The binder covers a patch of a bacterial EVE domain-containing protein where a helix with exposed tyrosines lies beside a stretch rich in arginine and lysine. It is a minibinder of 64 residues that meets this surface with three helices and a loop.

Target sequence: MTEKQQVRYWSLKSEPSSYSFSQLIAEKKTTWEGVRNPEARYYLGQMQLGDLAFFYHSNQGKEIVGIARICRTAHADPTSPEKWIAVEVEPVMPLNQPVSLTLLKATPALDKMVLVRRSRLSVAPVTEEEFKIVLHLGNTQLIL

Starting binder sequence: QERKEEDEENDKFSDKFFAEVEYKEITKLVKKYGILELGFDERVKVMRKFFKEYKKRKKKEKLQ

The predicted pose of the binder on its target:
Amino acid sequence: MTEKQQVRYWSLKSEPSSYSFSQLIAEKKTTWEGVRNPEARYYLGQMQLGDLAFFYHSNQGKEIVGIARICRTAHADPTSPEKWIAVEVEPVMPLNQPVSLTLLKATPALDKMVLVRRSRLSVAPVTEEEFKIVLHLGNTQLIL
Amino acid sequence: QERKEEDEENDKFSDKFFAEVEYKEITKLVKKYGILELGFDERVKVMRKFFKEYKKRKKKEKLQ
Repeated sequence: MTEKQQVRYWSLKSEPSSYSFSQLIAEKKTTWEGVRNPEARYYLGQMQLGDLAFFYHSNQGKEIVGIARICRTAHADPTSPEKWIAVEVEPVMPLNQPVSLTLLKATPALDKMVLVRRSRLSVAPVTEEEFKIVLHLGNTQLIL
Repeated sequence: QERKEEDEENDKFSDKFFAEVEYKEITKLVKKYGILELGFDERVKVMRKFFKEYKKRKKKEKLQ
């Protein structure tokens, strides 16, 4: 039996009026482009095929609504190819129940979660423990 | 509140860190200390310590 490779977990923030999880489902994949923060750029560069990411609706939403998967690793961002990079993502599944920022902040085990602590960072790492807790809060069993 | 102000200061620090520290050096820190697996507070603590030593090393290299 082949041993499963360790995946990393991330969070991706998107304003739903600009690009929603429903749009990702309809389009089946997208280029995660337009990232202009050096920290977020570093994280995009660390992503591997099959890594999982929470899809977080920022601004009006302020909730995790679904799970995406990295389906193409870092490459030149077509909107600024000389300096910036992008990845491609595909939808995996919605959460059974969205998990609000309010609920995340009210959950002591998530106190150190980067998504909770860094309001202006659009691409962030998530620990495996944090990923599992959020899935539990969303009443969601991951089906890959 | 003090925590919100501290988080904002740490946010500014993290942005500066990733803008100023070379990609290869950041990757060494990630591999050695597993910072991607750390919660926010411990990550910032490790990064601040590394940044101080990085700045000292770069200052010494510039003077030579």

All structures and binding changes here are a computational model's predictions, not experimental observations. Each design is compared with the parent sequence, meaning the best one so far.

## Design 1: D15K and F18V

With D15K and F18V in its first helix, the design is expected to be a much weaker binder. In the parent, D15 forms a salt bridge with the target's R118, and F18 rests against the target's P38, E39, Y42 and Y43. Reversing the charge and shrinking the ring could each hurt, but the variant cannot be placed reliably.

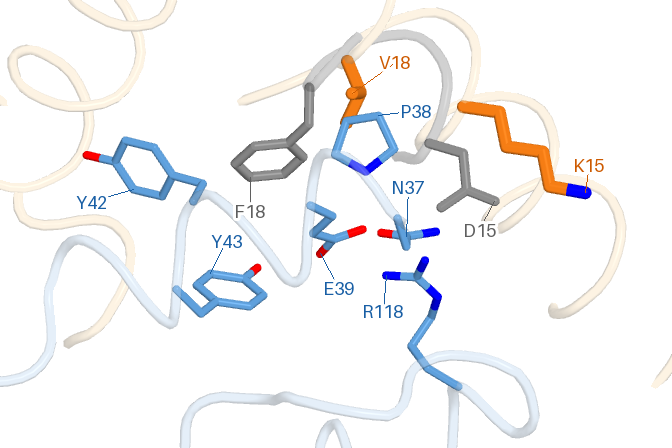
F18V and D15K laid onto the parent's pose, with old side chains gray, new ones orange, and target residues including P38, Y42 and R118 blue. Throughout, dashed lines are the polar contacts of just the one model drawn; the discussion ignores those that don't recur across predictions.

## Design 2: R3Q

R3Q, also in the first helix, leaves expected binding about the same. Glutamine gives up a salt bridge with the target's D111 but removes a positive charge near the target's R117, so the effects may cancel. The parent stays.

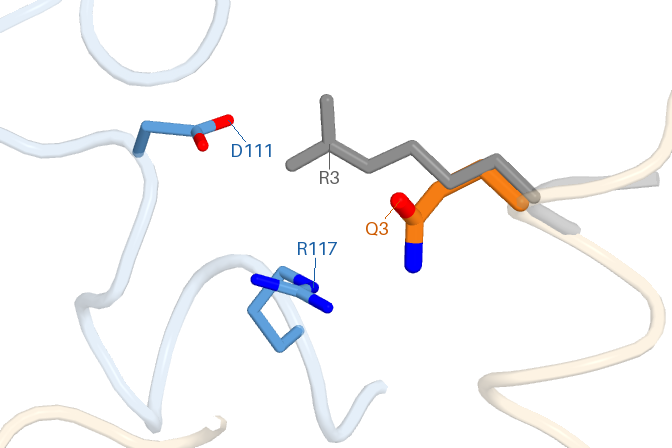
R3Q beside the target's D111 and R117.

## Design 3: L36H

The loop substitution L36H is expected to give a far weaker binder. Leucine sits against the target's Y43 and P125, whereas histidine lies against R8 and W10. The binder's T27 also loses its hydrogen bonds to the target's Y42. A polar ring seems a poor replacement at this nonpolar spot.

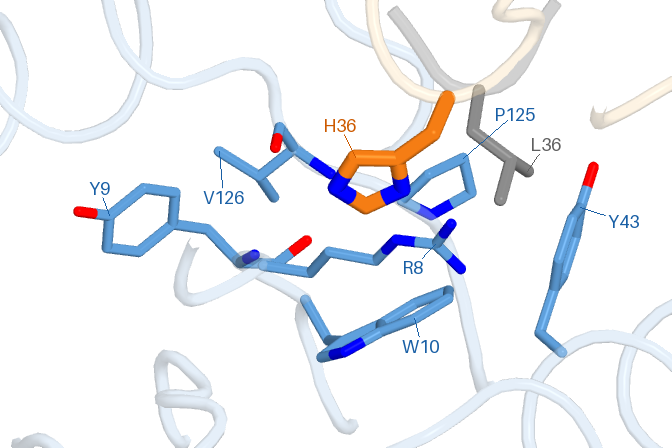
L36H with the target's R8, W10, Y43 and P125.

## Design 4: R3D and F18I

Combining R3D and F18I is expected to make a much weaker binder. No reliable pose emerges, so the new contacts are unknown. Aspartate could repel the target's D111, the arginine's former partner, while isoleucine may cover less of the target's helix than phenylalanine does.

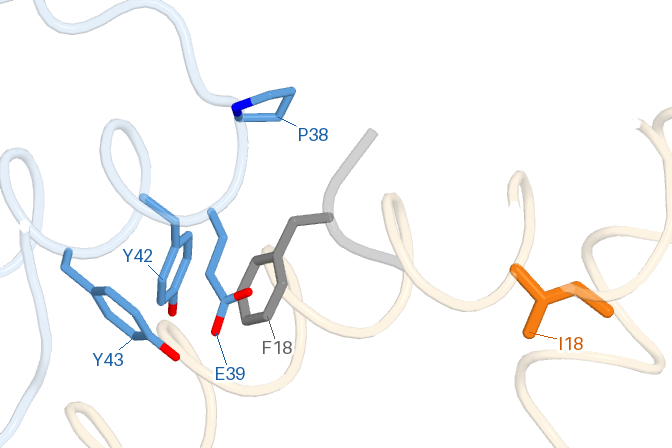
F18I laid onto the parent's pose, near the target's P38, E39, Y42 and Y43.

## Design 5: Y23F and L38M

The design carrying Y23F and L38M is expected to be a stronger binder. In the second helix, position 23 loses its hydrogen bond to the target's Q46 but now lies against R41 as well as Y42. Loop position 38 only grazes the target's T127 with either residue. The extra nonpolar contact at 23 is a plausible cause, though neither substitution is tested alone. Both enter the parent sequence.

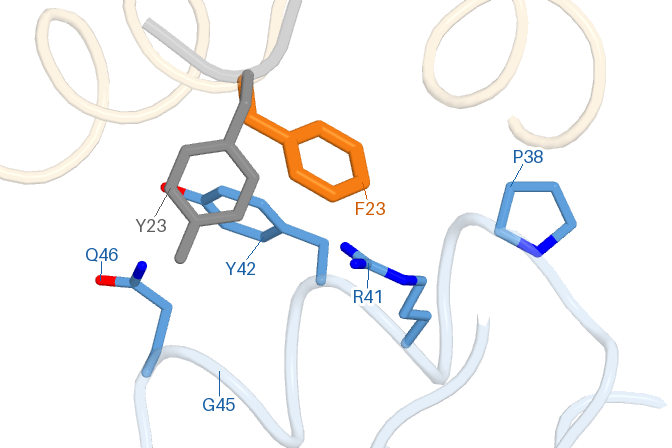
Y23F among the target's R41, Y42 and Q46.

## Design 6: K31H

Expected binding is essentially unchanged by K31H. Neither residue at this second-helix position keeps a steady contact with the target, and the parent is retained.

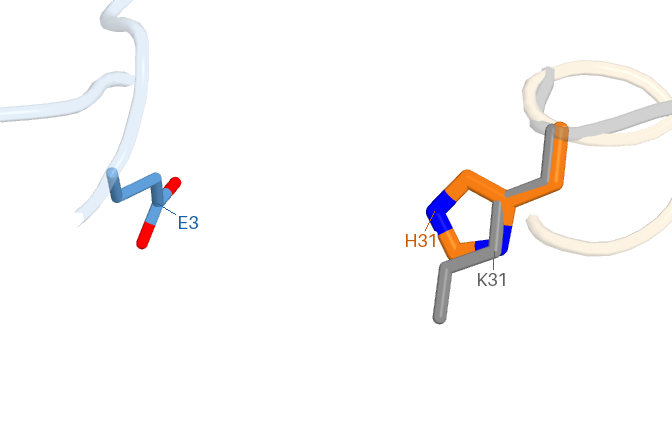
K31H and the target's E3.

## Design 7: R43A

With R43A in the third helix, the design is expected to bind about as well as the parent, which stays. Arginine touches the target's P125 and alanine makes no lasting contact, suggesting that this long side chain contributes little overall.

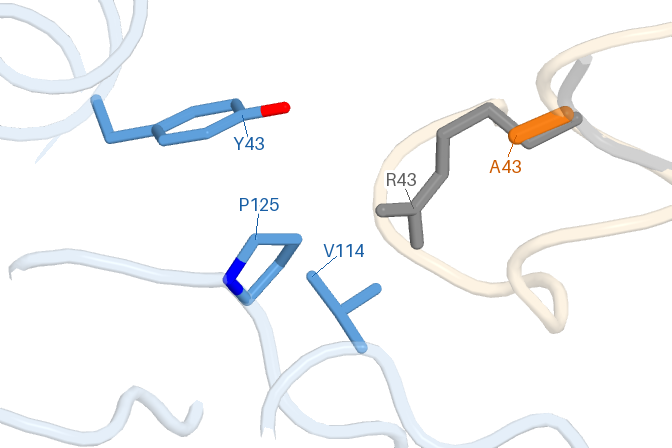
R43A near the target's Y43, V114 and P125.

## Design 8: I26W

I26W is expected to yield a weaker binder. Isoleucine, in the second helix, contacts the target's Y42, and tryptophan extends to Y43 and Q46 as well. The binder's backbone gains hydrogen bonds to Y42, but its D15 loses the salt bridge to the target's R118. The bulky ring may disturb the surrounding fit despite touching more of the target.

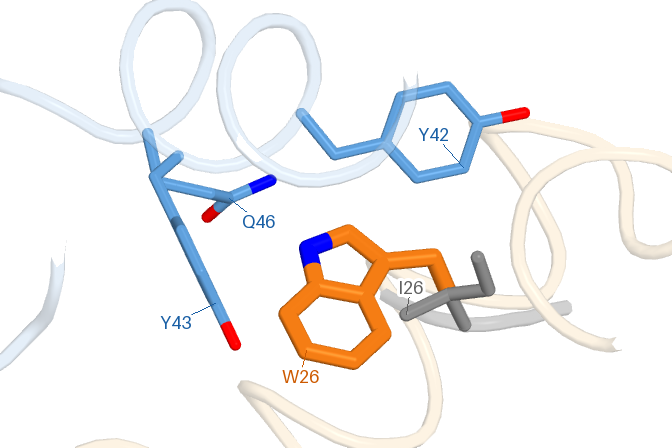
I26W against the target's Y42, Y43 and Q46.

## Design 9: T27D

A stronger binder is expected from T27D, which joins the parent sequence. Threonine and aspartate at this second-helix position make the same hydrogen bonds to the target's Y42, so the contacts do not explain the gain. A carboxylate may simply be the better acceptor.

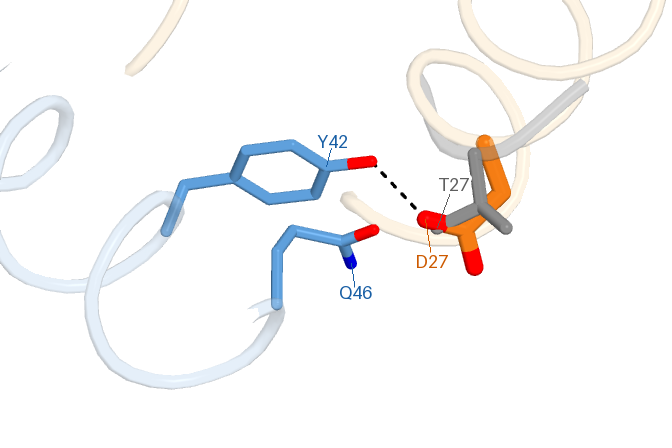
T27D beside the target's Y42 and Q46.

## Design 10: S14E and I26L

Together, S14E and I26L are expected to produce a much weaker binder. Serine, in the first helix, hydrogen bonds to the target's E39 and R118. Glutamate forms a salt bridge with R118 but brings a like charge close to E39. Leucine at 26 keeps contact with the target's Y42 and adds a backbone hydrogen bond. Repulsion at 14 or altered shape at 26 could be responsible.

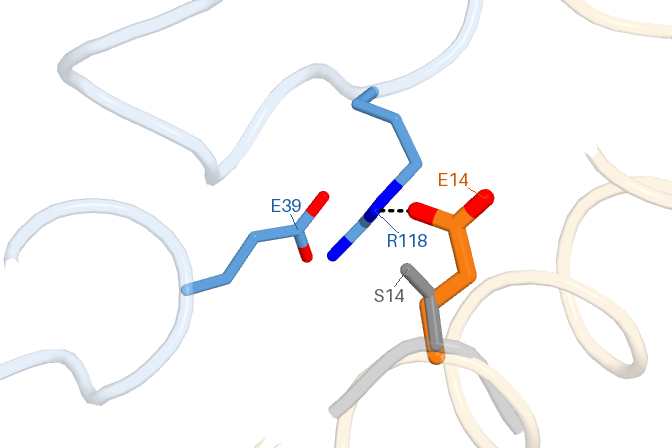
S14E with the target's E39 and R118.

## Design 11: S14T and F18V

The pair S14T and F18V is expected to make a far weaker binder. Threonine preserves serine's hydrogen bonds to the target's E39 and R118. Valine still touches the target's P38 and E39 but no longer reaches Y42 or Y43. That makes the missing ring the likelier cause, although the pairing leaves it unproven.

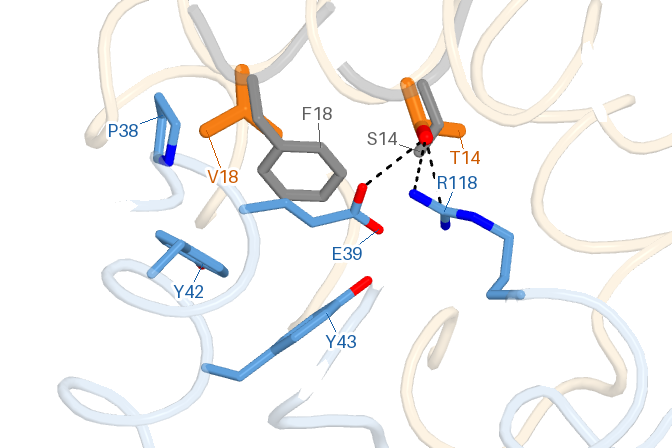
F18V and S14T with the target's P38, E39, Y42, Y43 and R118.

## Design 12: A19S

A19S is expected to leave the binder about as strong as before, so the parent stands. Both small side chains only brush the target's P38 from the first helix. The binder's S14 loses its hydrogen bond to the target's E39 at no apparent cost.

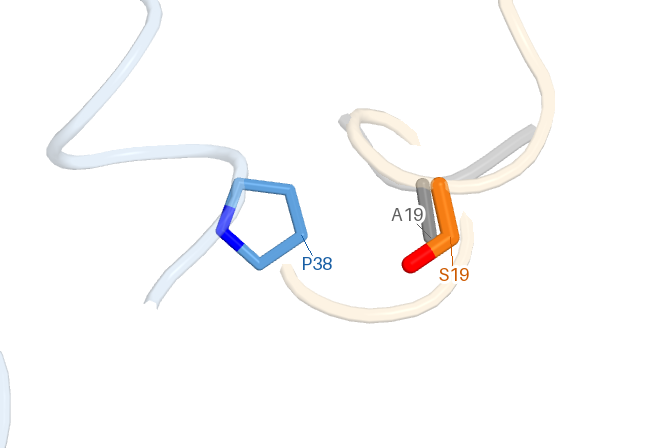
A19S next to the target's P38.

## Design 13: D27E and F40L

With D27E and F40L, a much weaker binder is expected. The longer glutamate loses aspartate's hydrogen bonds to the target's Y42. In the third helix, leucine keeps phenylalanine's backbone hydrogen bond to the target's K112 and its contacts with V114 and R117, but touches K112 instead of R118. Either change may contribute.

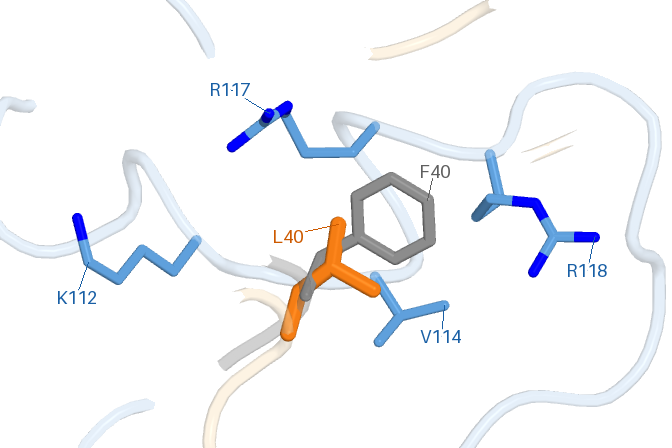
F40L among the target's K112, V114, R117 and R118.

## Design 14: F40L and R43E

Pairing F40L with R43E is expected to give a weaker binder. Here leucine retains phenylalanine's contacts, including the target's R118. The binder's R43, which in this parent forms a salt bridge with the target's E39, becomes a like charge beside it. The binder's S14 and D15 also lose their polar links to R118. Since alanine is tolerated at 43, repulsion seems likelier to matter than losing arginine, though F40L may share the cost.

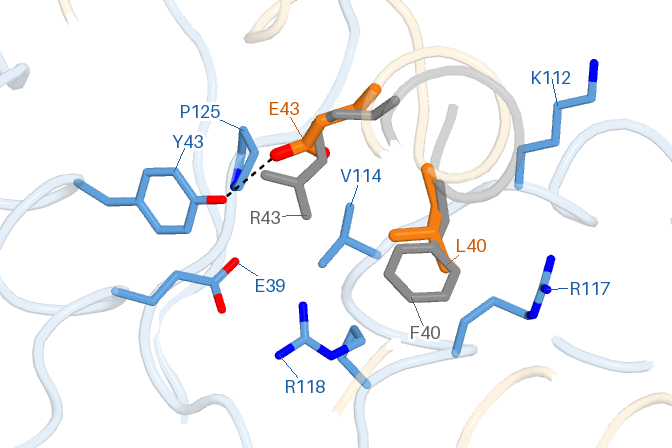
F40L and R43E with target residues including E39, Y43, V114 and R118.

## Design 15: F18Y

On its own, F18Y is expected to make a much weaker binder. The pose shifts, and the ring keeps contact with the target's P38 and E39 but leaves Y42 and Y43. New hydrogen bonds from the binder's D11 to the target's S119 and R120 do not compensate. The site probably cannot accommodate the added hydroxyl.

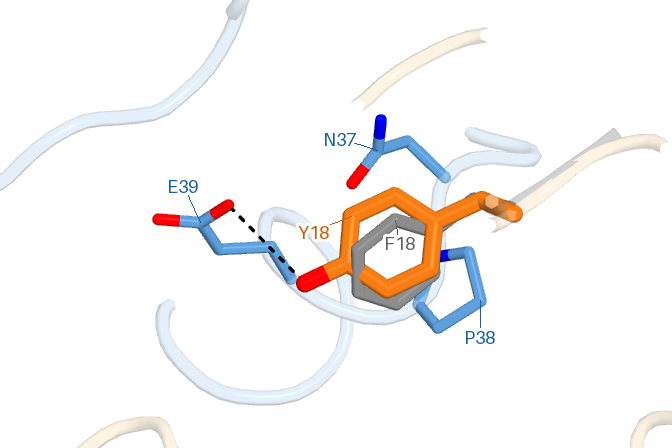
F18Y with the old binder laid onto the new pose, near the target's N37, P38 and E39.

## Design 16: S14L

The S14L design is expected to be a stronger binder and becomes the parent sequence. Leucine gives up serine's hydrogen bonds to the target's E39 and R118 and lies along R118, probably against its aliphatic stem. The binder's E6 gains a salt bridge with the target's R117, while D15 loses both its bridge to R118 and its unfavorable proximity to E39. The binder's F18 also loses contact with the target's Y43. Nonpolar contact at 14 seems worth more than the polar bonds it replaces.

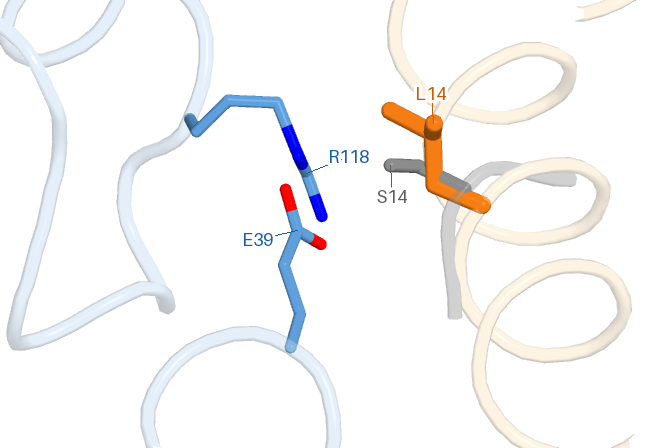
S14L beside the target's E39 and R118.

## What the target wants

The best design carries S14L, Y23F, T27D and L38M. It is expected to be a much stronger binder than the starting sequence, and its interface is predicted with confidence.

Final binder sequence: QERKEEDEENDKFLDKFFAEVEFKEIDKLVKKYGILEMGFDERVKVMRKFFKEYKKRKKKEKLQ

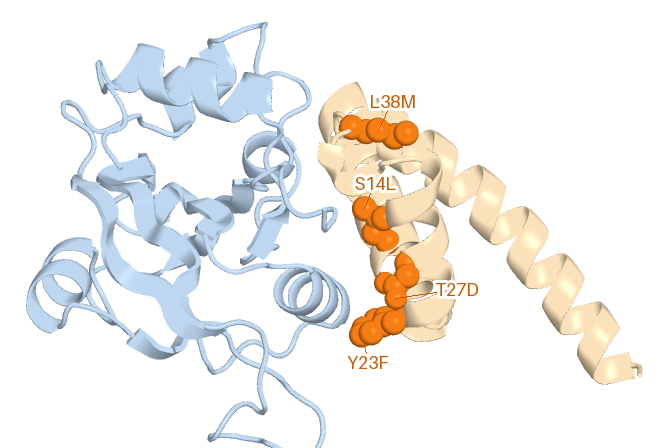
The final complex, with the target pale blue, the binder pale orange and the substituted side chains as orange spheres.

The predictions favor a nonpolar surface around the target's Y42, formed by the binder's F18, F23, I26 and V30, with a short carboxylate, D27, hydrogen bonding to Y42 and Q46. Phenylalanine at 18 looks especially important, since every design replacing it fares far worse. The binder's L36 covers the target's Y43 and P125.

On the basic stretch, the predictions favor leucine at binder position 14 against R118 and the retention of F40, although F40 is never changed alone. The binder's E6, D7, D11 and D41 supply salt bridges to the target's K112, R117, R118 and R120. Binder positions 3, 19, 31 and 43 each tolerate a neutral replacement.

The predictions argue against tyrosine at binder position 18, tryptophan at 26 and histidine at 36. Less certainly, because the evidence comes from paired substitutions, they also disfavor smaller side chains at 18, a longer acid at 27, and glutamate at 14 or 43, close to the target's E39.